Nanobody design against a Methylomonas PqqD family protein

The target is the HPr-rel-A system PqqD family protein from Methylomonas: MQLNYWPIFINNFIVVKWNIYQSFPIQLAFFDDQIVVFHHGSGETHLLDKNASLILSTIMESEVPICEPALLGMAIEAGLGSVDSQTLAGVLGALQNLQIIEKI

The starting nanobody, numbered sequentially like the target, is: QVQLVESGGGLVQPGGSLRLSCAASGFTFRPYRMGWYRQAPGKQRELVARFNHFGVIIYADSVKGRFTISGDNAKNTVYLQMNSLKPEDTAVYYCNAHDLRWVNSGGDNNYWGQGTQVTVSS

Co-folded model of the target and the binder:
């Protein structure tokens, strides 16, 4: 038996979205185009580079969890230079490992 | 104390244009997100447009292509150019500033203006 639900089912299953990590407060300090993050869960302080700072800022501005294509588009409009999708994925992985952002 | 002063509201015919301004004062220097929200009678307050210190801009779907937010960082002023106005744009428009230094802190980091009425009517 073949069913024609393919596009809806697959699209809903494979969409990954990103949001700010919800379990702990984060304090931010701003230095031109960079962000320093103090994470109250880990007690650690991190200086983010320019690309990570802009990407984090873009996630913060979304009112809903955001998928990578939309995030890339918004960040490019805001001044993210020639960053490709592979570099974006690397930055997201790093921010996730620091518990600054999380997958939904 | 932070103060937000809105101006530019009024009565306009459908298809017309208005430009709102919001000047912020009463703080030294802070990274703020600034923008516009609106509330129609009987509805919840909703985002219209905003931007942050890095220049990330968000528009509500209902206003994309018709409204343009802009700012003058030297004056701490945000503008909303509203074109092709419709009766459903009728609302009180509020200027908002949100301090970006805190995420998930639970604190109140928002400042609001008193609002300016925009009425779109024949």
């Amino acid at each position: 038996m073949q069913l024609n639900y393919w596009p809806i089912f697959i699209n809903n299953f494979i969409v990954v979205k990103w949001n700010i990590y919800q379990s702990f407060p984060i304090q931010l300090a701003f230095f031109d185009d960079q962000i320093v993050v103090f994470h109250h869960g880990s007690g650690e302080t991190h200086l983010l580079d320019k690309n990570a700072s802009l990407i984090l800022s873009t996630i913060m501005e979304s009112e809903v969890p955001i998928c990578e294509p939309a995030l890339l588009g918004m960040a490019i409009e805001a001044g993210l230079g020639s960053v490709d999708s592979q570099t974006l994925a690397g930055v997201l992985g790093a921010l996730q490992n620091l518990q600054i952002i999380e997958k939904i | 104390q932070v103060q937000l002063v809105e101006s530019g509201g009024g009565l306009v015919q459908p298809g017309g244009s208005l430009r709102l301004s919001c000047a912020a004062s009463g703080f030294t220097f802070r990274p703020y997100r600034m923008g516009w929200y609106r509330q129609a009678p009987g509805k919840q307050r909703e985002l219209v447009a905003r931007f942050n210190h890095f220049g990330v801009i968000i528009y509500a779907d209902s206003v994309k292509g018709r409204f343009t937010i802009s700012g003058d960082n030297a004056k701490n002023t945000v503008y909303l150019q509203m074109n092709s106005l419709k009766p459903e744009d009728t609302a009180v428009y509020y200027c908002n500033a949100h301090d970006l230094r805190w995420v998930n802190s639970g604190g109140d980091n928002n400042y609001w203006g008193q609002g300016t009425q925009v009425t779109v009517s024949s």

All structures and binding effects described here are computed, and experiments would be needed to confirm them.

The first step makes the swap N104Q in CDR3, where Asn104 hydrogen-bonds to the backbone of target Tyr21. The variant scores level with the starting design, which remains the template. Gln104 finds no lasting contact, and the backbone bonds from binder Arg101 and Val103 to target Leu28 and Ile26 also disappear, suggesting that this stretch of CDR3 can loosen at little cost.

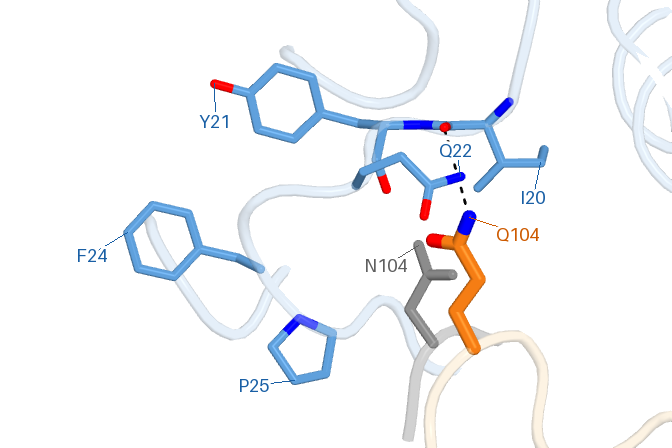
N104Q is shown with the old side chain in gray, the new one in orange, and target Ile20, Tyr21, Gln22, Phe24 and Pro25 in blue. Throughout, dashed lines are the polar contacts of just the one model drawn; the text follows the consensus of the predictions, so the two can differ.

In CDR2, V56Q replaces a valine that rests against target Thr58, Glu61 and Ala78. The swap is predicted to be tolerated, without a gain, and is not kept. Gln56 still meets Ala78, reaches target Leu54 and hydrogen-bonds to Ser57 and Thr58 on the same helix. Elsewhere, binder Tyr32 takes over from Pro31 against target Phe30, and binder Ile58 leaves target Met74. The gains and losses may simply cancel.

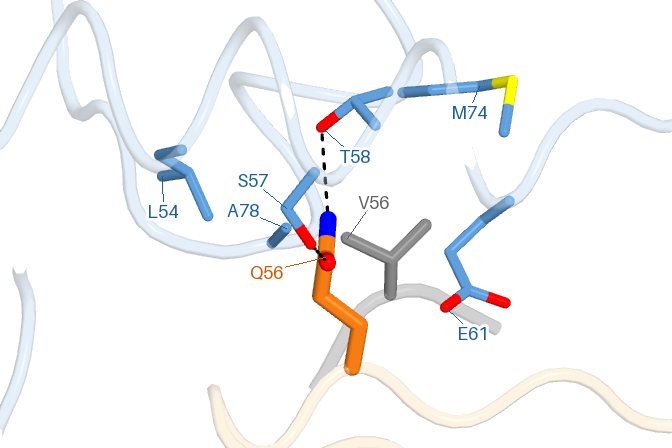
V56Q is shown among target Leu54, Ser57, Thr58, Glu61, Met74 and Ala78.

V103F alters a CDR3 valine that lies against target Ile20, Leu28 and Met60 and pairs its backbone with Ile26. Predicted affinity is about unchanged, and the template stays. The binder shifts on the target, Phe103 has no consistent partner, and the backbone bond from Arg101 to target Leu28 is lost. The ring probably does not fit the valine's site, though the contacts do not explain why the shift costs so little.

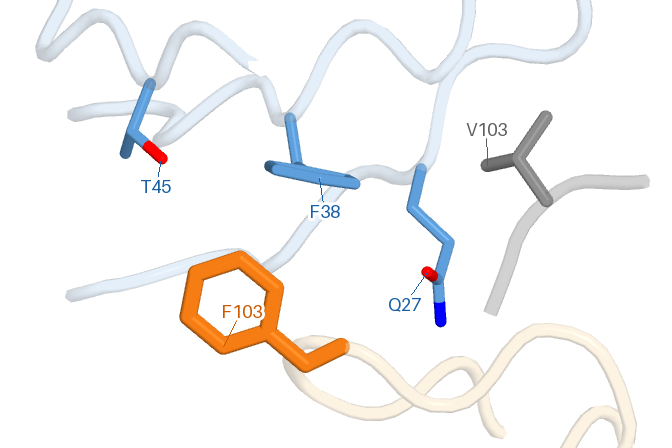
V103F is shown with the old binder laid onto the new pose, near target Gln27, Phe38 and Thr45.

The next step is N52Y, at a CDR2 asparagine that hydrogen-bonds to target Ser57 and Glu61 and also leans on the glutamate. This variant scores below the template and cannot be placed reliably on the target. A likely reason is that a bulky ring cannot reproduce the close hydrogen bonds a short amide makes with the helix.

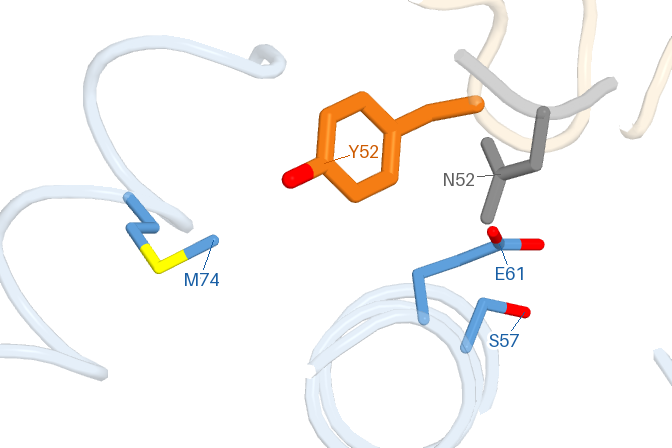
N52Y appears beside target Ser57, Glu61 and Met74.

R33N changes the CDR1 arginine that lies along target Glu61, forms a salt bridge with it and hydrogen-bonds to the backbone of target Met60. Predicted affinity falls, so Arg33 stays. No dependable binding geometry emerges for the variant. Asparagine lacks the charge for the salt bridge and is probably too short to reach the backbone near the end of the helix.

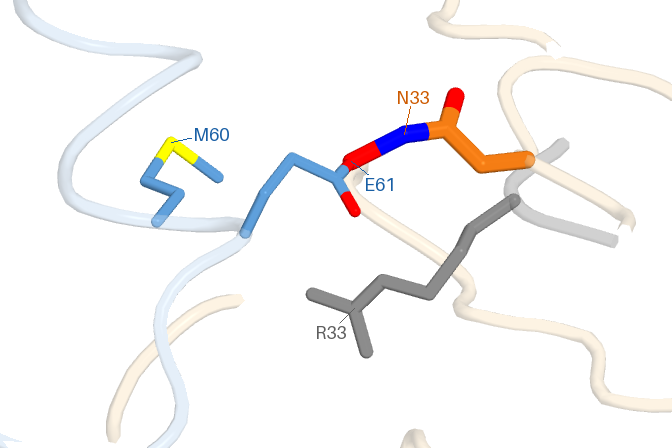
R33N is drawn with target Met60 and Glu61.

With H53N, the swap falls on a CDR2 histidine that only grazes target Asp32. It scores about the same as the template and is set aside. Asn53 is just as marginal a partner for Asp32, which may be why the exchange matters little. Nearby, binder Tyr32 gains contacts with target Phe30, Met60 and Glu61, while Pro31 leaves Phe30 and Asn52 loses its bond to target Ser57.

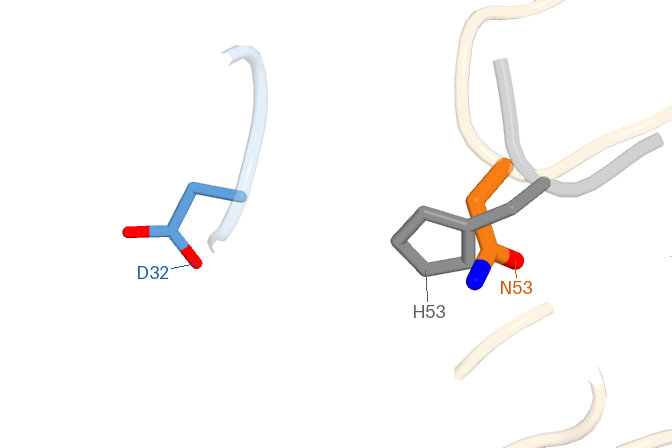
H53N is shown next to target Asp32.

F54R replaces the CDR2 phenylalanine nestled among target Phe30, Asp33, Ile35, Ser53, Leu54 and Ser57. The result is expected to be a weaker binder and is dropped. Its position on the target is uncertain. This pocket between the strands and the helix has largely nonpolar walls, so it probably suits an aromatic ring better than a charged group that is costly to bury, even with Asp33 nearby.

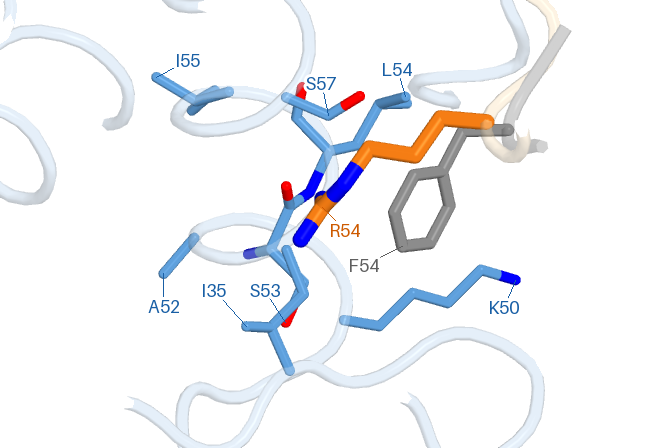
The F54R variant is laid onto the earlier design's pose, with target Ile35, Lys50, Ser53, Leu54 and Ser57 among the residues drawn.

N52D returns to the asparagine that bonds to target Ser57 and Glu61. The swap is predicted to be damaging, and the modelled complex is too uncertain to give new contacts. Aspartate has nearly the same shape, which points to chemistry as the cause: it removes the amide's hydrogen-bond donor and would put a negative charge beside Glu61.

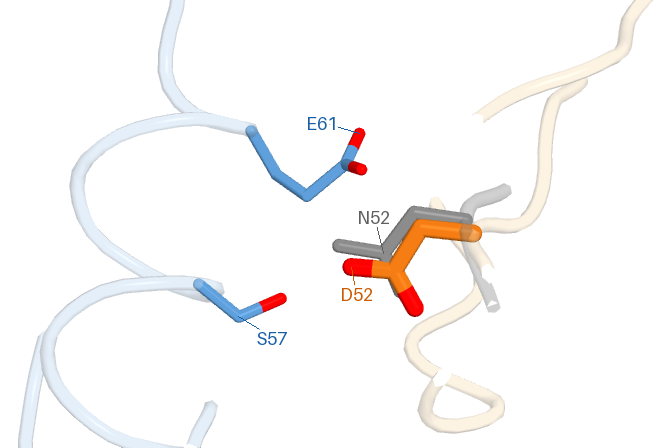
N52D is drawn with target Ser57 and Glu61.

R50H acts on the CDR2 arginine that forms salt bridges with target Glu61 and Glu63, bonds to the backbone of the former and lies against the latter. The variant scores below the template, with no well-defined placement. Histidine is shorter and mostly neutral, so it is unlikely to span these acidic residues or offset their charge.

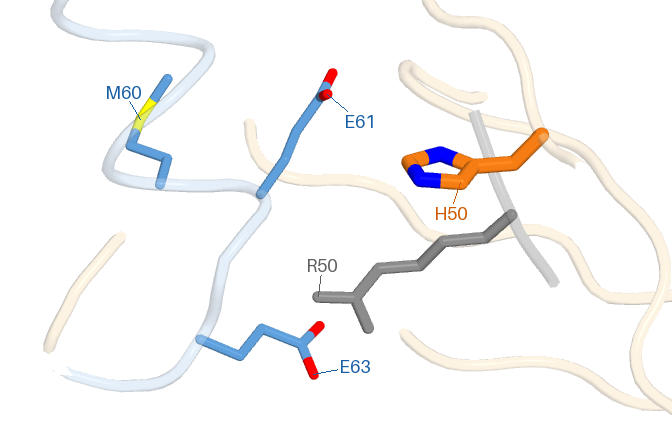
R50H appears with target Met60, Glu61 and Glu63.

In CDR3, R101V changes a residue whose contact is a backbone-to-backbone hydrogen bond with target Leu28. Predicted affinity holds steady, and the template keeps its arginine. Val101 preserves the bond and adds nonpolar contact with target Leu28, Phe30 and Met60. Binder Tyr32 also joins in, but Leu100 and Pro31 come away from Phe30, so the patch seems to trade partners without a net benefit.

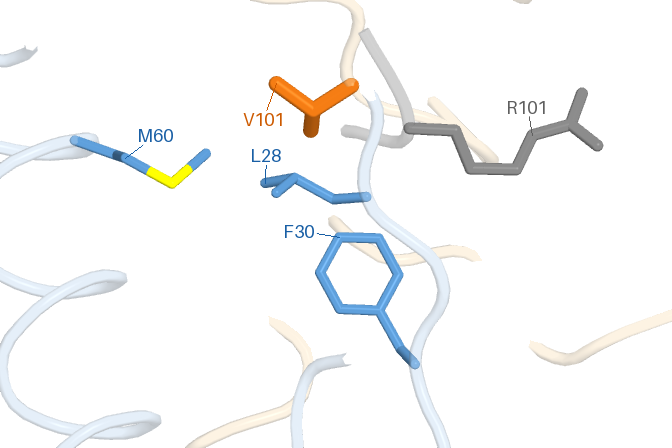
R101V is shown with target Leu28, Phe30 and Met60.

V56S revisits the valine lying against target Thr58, Glu61 and Ala78. This design is expected to be a weaker binder than the template, and no reliable arrangement is found for it. Since glutamine is tolerated here, polarity alone is an unlikely cause. Serine may just be too small to cover the surface that valine and glutamine both reach.

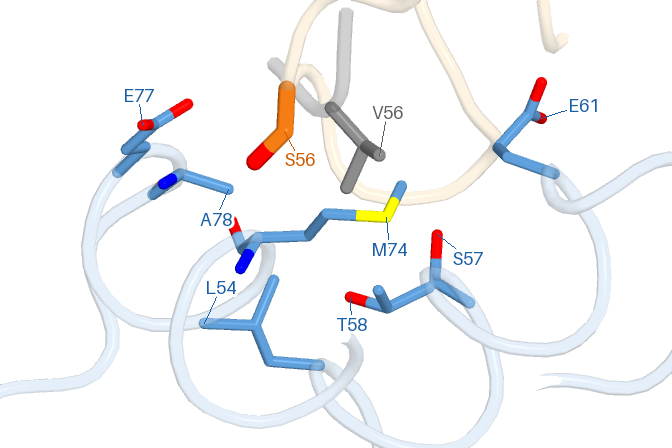
The V56S variant is laid onto the earlier design's pose, near target residues including Thr58, Glu61, Met74 and Ala78.

N52R puts arginine in place of the amide that bonds to target Ser57 and Glu61. Predicted affinity falls, and the complex is again poorly defined. A positive charge might seem to suit Glu61, but binder Arg33 and Arg50 already engage it, and another long cation could crowd them. Together with tyrosine and aspartate, this suggests that the site needs a compact, neutral hydrogen-bond donor.

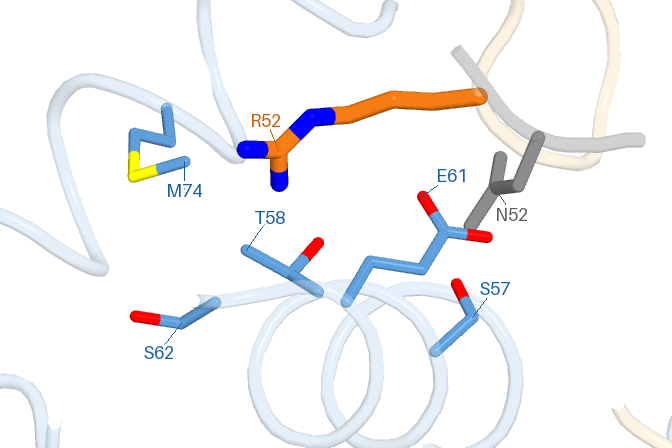
N52R is drawn among target Ser57, Thr58, Glu61, Ser62 and Met74.

P31D exchanges the CDR1 proline that sits against target Phe30. The variant scores far above the starting design and becomes the template. Asp31 itself only brushes Phe30, and the new contacts appear in CDR3: Arg101 settles against Phe30, while Asn104 meets target Gln22 and bonds to the backbone of target Phe24. Binder Ile58 and Val103 lose touch with target Glu61 and Met60, respectively. The benefit therefore looks indirect, perhaps because replacing the rigid proline lets neighboring loops seat differently.

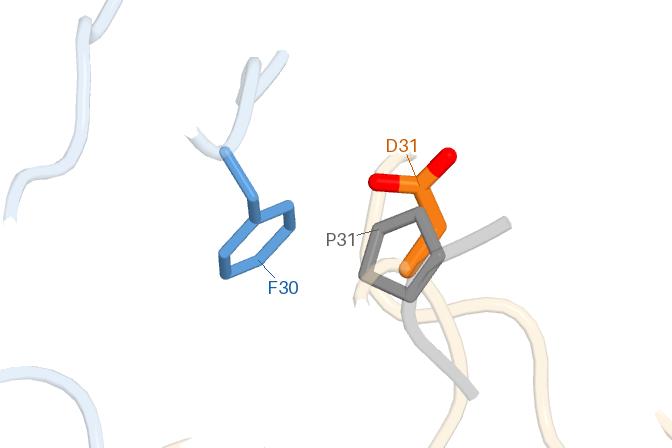
P31D is shown beside target Phe30.

On this template, G55N adds a side chain to a CDR2 glycine that scarcely reaches target Ala78. The swap is predicted to be advantageous and is carried forward with Asp31. Asn55 makes only glancing contact with target Glu77 and Ala78, so the contacts do not account for the gain.

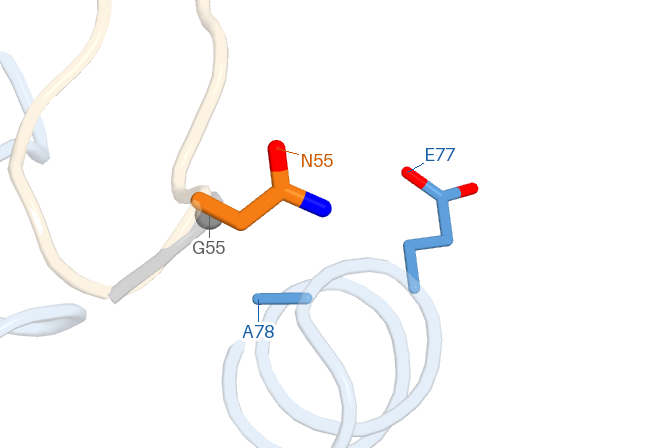
G55N appears next to target Glu77 and Ala78.

R33I replaces the arginine that pairs with target Glu61 and bonds to the backbone of target Met60. Predicted affinity falls sharply, and the variant has no trustworthy placement. Isoleucine's side chain can supply neither interaction. With both a polar and a nonpolar replacement scoring lower, arginine's charge and reach are probably what count.

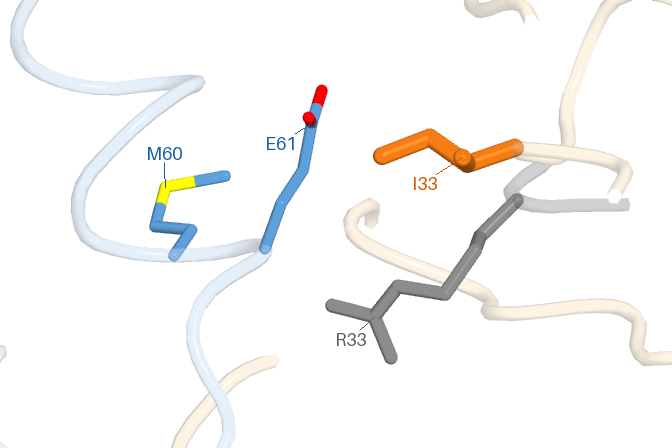
R33I is drawn with target Met60 and Glu61.

R101I changes an arginine that now rests on target Phe30 as well as pairing with the backbone of Leu28. It scores below the template and is not kept. Ile101 retains the backbone bond but loses Phe30, while Val103 leaves target Ile20 and Asn104 gives up target Gln22 and Phe24. Much of this reverses the contacts that arrived with P31D. The similar valine may have been tolerated because the earlier template did not have them to lose.

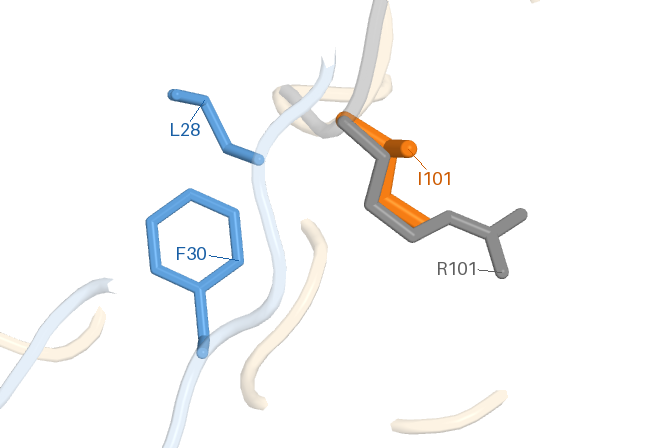
R101I is shown with target Leu28 and Phe30.

D31P restores the original proline where Asp31 lightly touches target Phe30, this time with Asn55 present. The reversal is predicted to be damaging, so Asp31 stays. Pro31 also only skims Phe30, and no other contact change explains the drop. Aspartate is thus favored with either residue at position 55, possibly through loop conformation or charge.

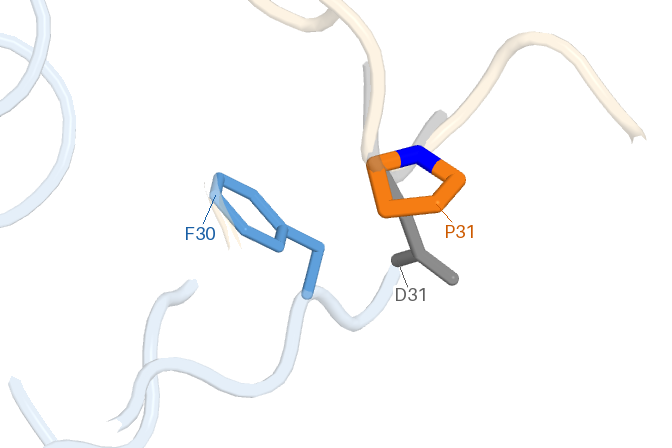
D31P appears beside target Phe30.

W102Y exchanges the CDR3 tryptophan that lies against target Gln27. Predicted affinity rises, and the swap joins the template. Tyr102 rests on the same glutamine, so the contacts offer no clear explanation. A smaller ring with a hydroxyl may be better suited to this polar spot on the strand.

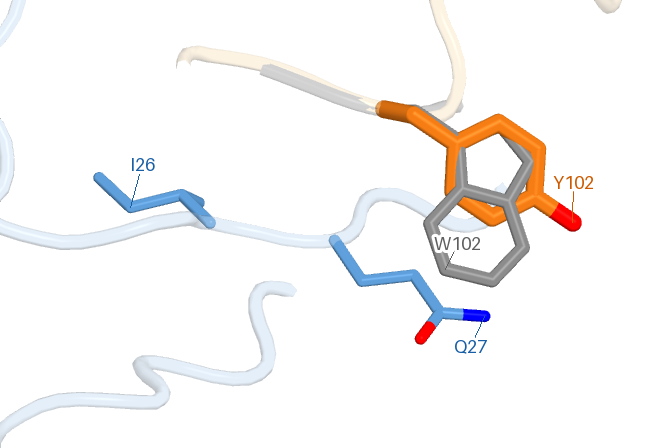
W102Y is drawn with target Ile26 and Gln27.

L100F alters the CDR3 leucine that now touches target Phe30 and Met60. The variant is expected to be a much weaker binder, and Leu100 is retained. Phe100 keeps both partners, and binder Val56 gains target Ser57. However, binder Arg30 leaves target Phe30, His53 loses its bond to the backbone of target Phe31, and Phe54 parts from target Ser53. The larger ring probably nudges CDR1 and CDR2 out of their preferred positions.

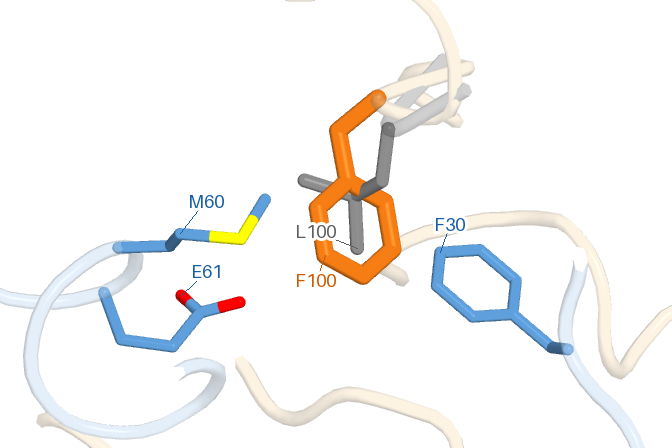
L100F is shown among target Phe30, Met60 and Glu61.

The best design overall is P31D/G55N/W102Y, which scores far above the start and has a confidently modelled interface: QVQLVESGGGLVQPGGSLRLSCAASGFTFRDYRMGWYRQAPGKQRELVARFNHFNVIIYADSVKGRFTISGDNAKNTVYLQMNSLKPEDTAVYYCNAHDLRYVNSGGDNNYWGQGTQVTVSS

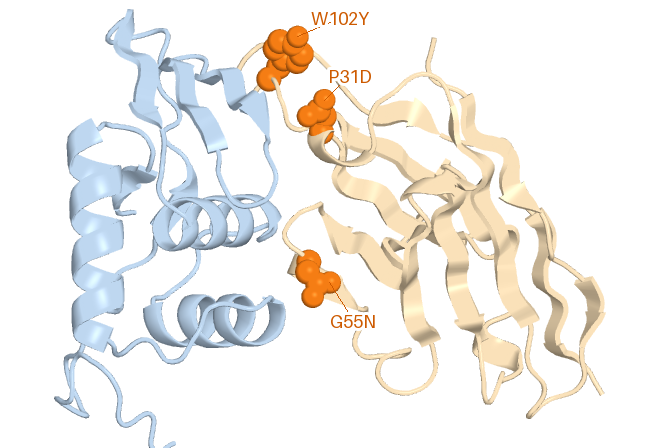
The final complex is shown with the target in pale blue, the binder in pale orange and the P31D/G55N/W102Y side chains as orange spheres.

The predictions favor a binder that surrounds target Glu61 with complementary groups. Long, positive side chains at binder positions 33 and 50 form salt bridges with it, with Arg50 also reaching target Glu63, and a small neutral amide at 52 links target Ser57 and Glu61. Alongside them, an aromatic ring at 54 fills the pocket by target Phe30, Ile35 and Leu54. Position 56 appears to need more bulk than serine, with either valine or glutamine serving.

In CDR3, the favored design sets Leu100 against target Phe30 and Met60 and pairs the backbone of residues 101 and 103 with target Leu28 and Ile26. Arginine is preferred to isoleucine at 101 and tyrosine to tryptophan at 102, while 103 and 104 tolerate the swaps tried on the starting design. The predicted gains come from Asp31, Asn55 and Tyr102, all lightly engaged, so the rim of the interface looks the most promising place to vary. The changes to avoid are removing either arginine near Glu61, adding bulk or charge at 52, putting a cation at 54, shrinking 56 and enlarging Leu100 to phenylalanine.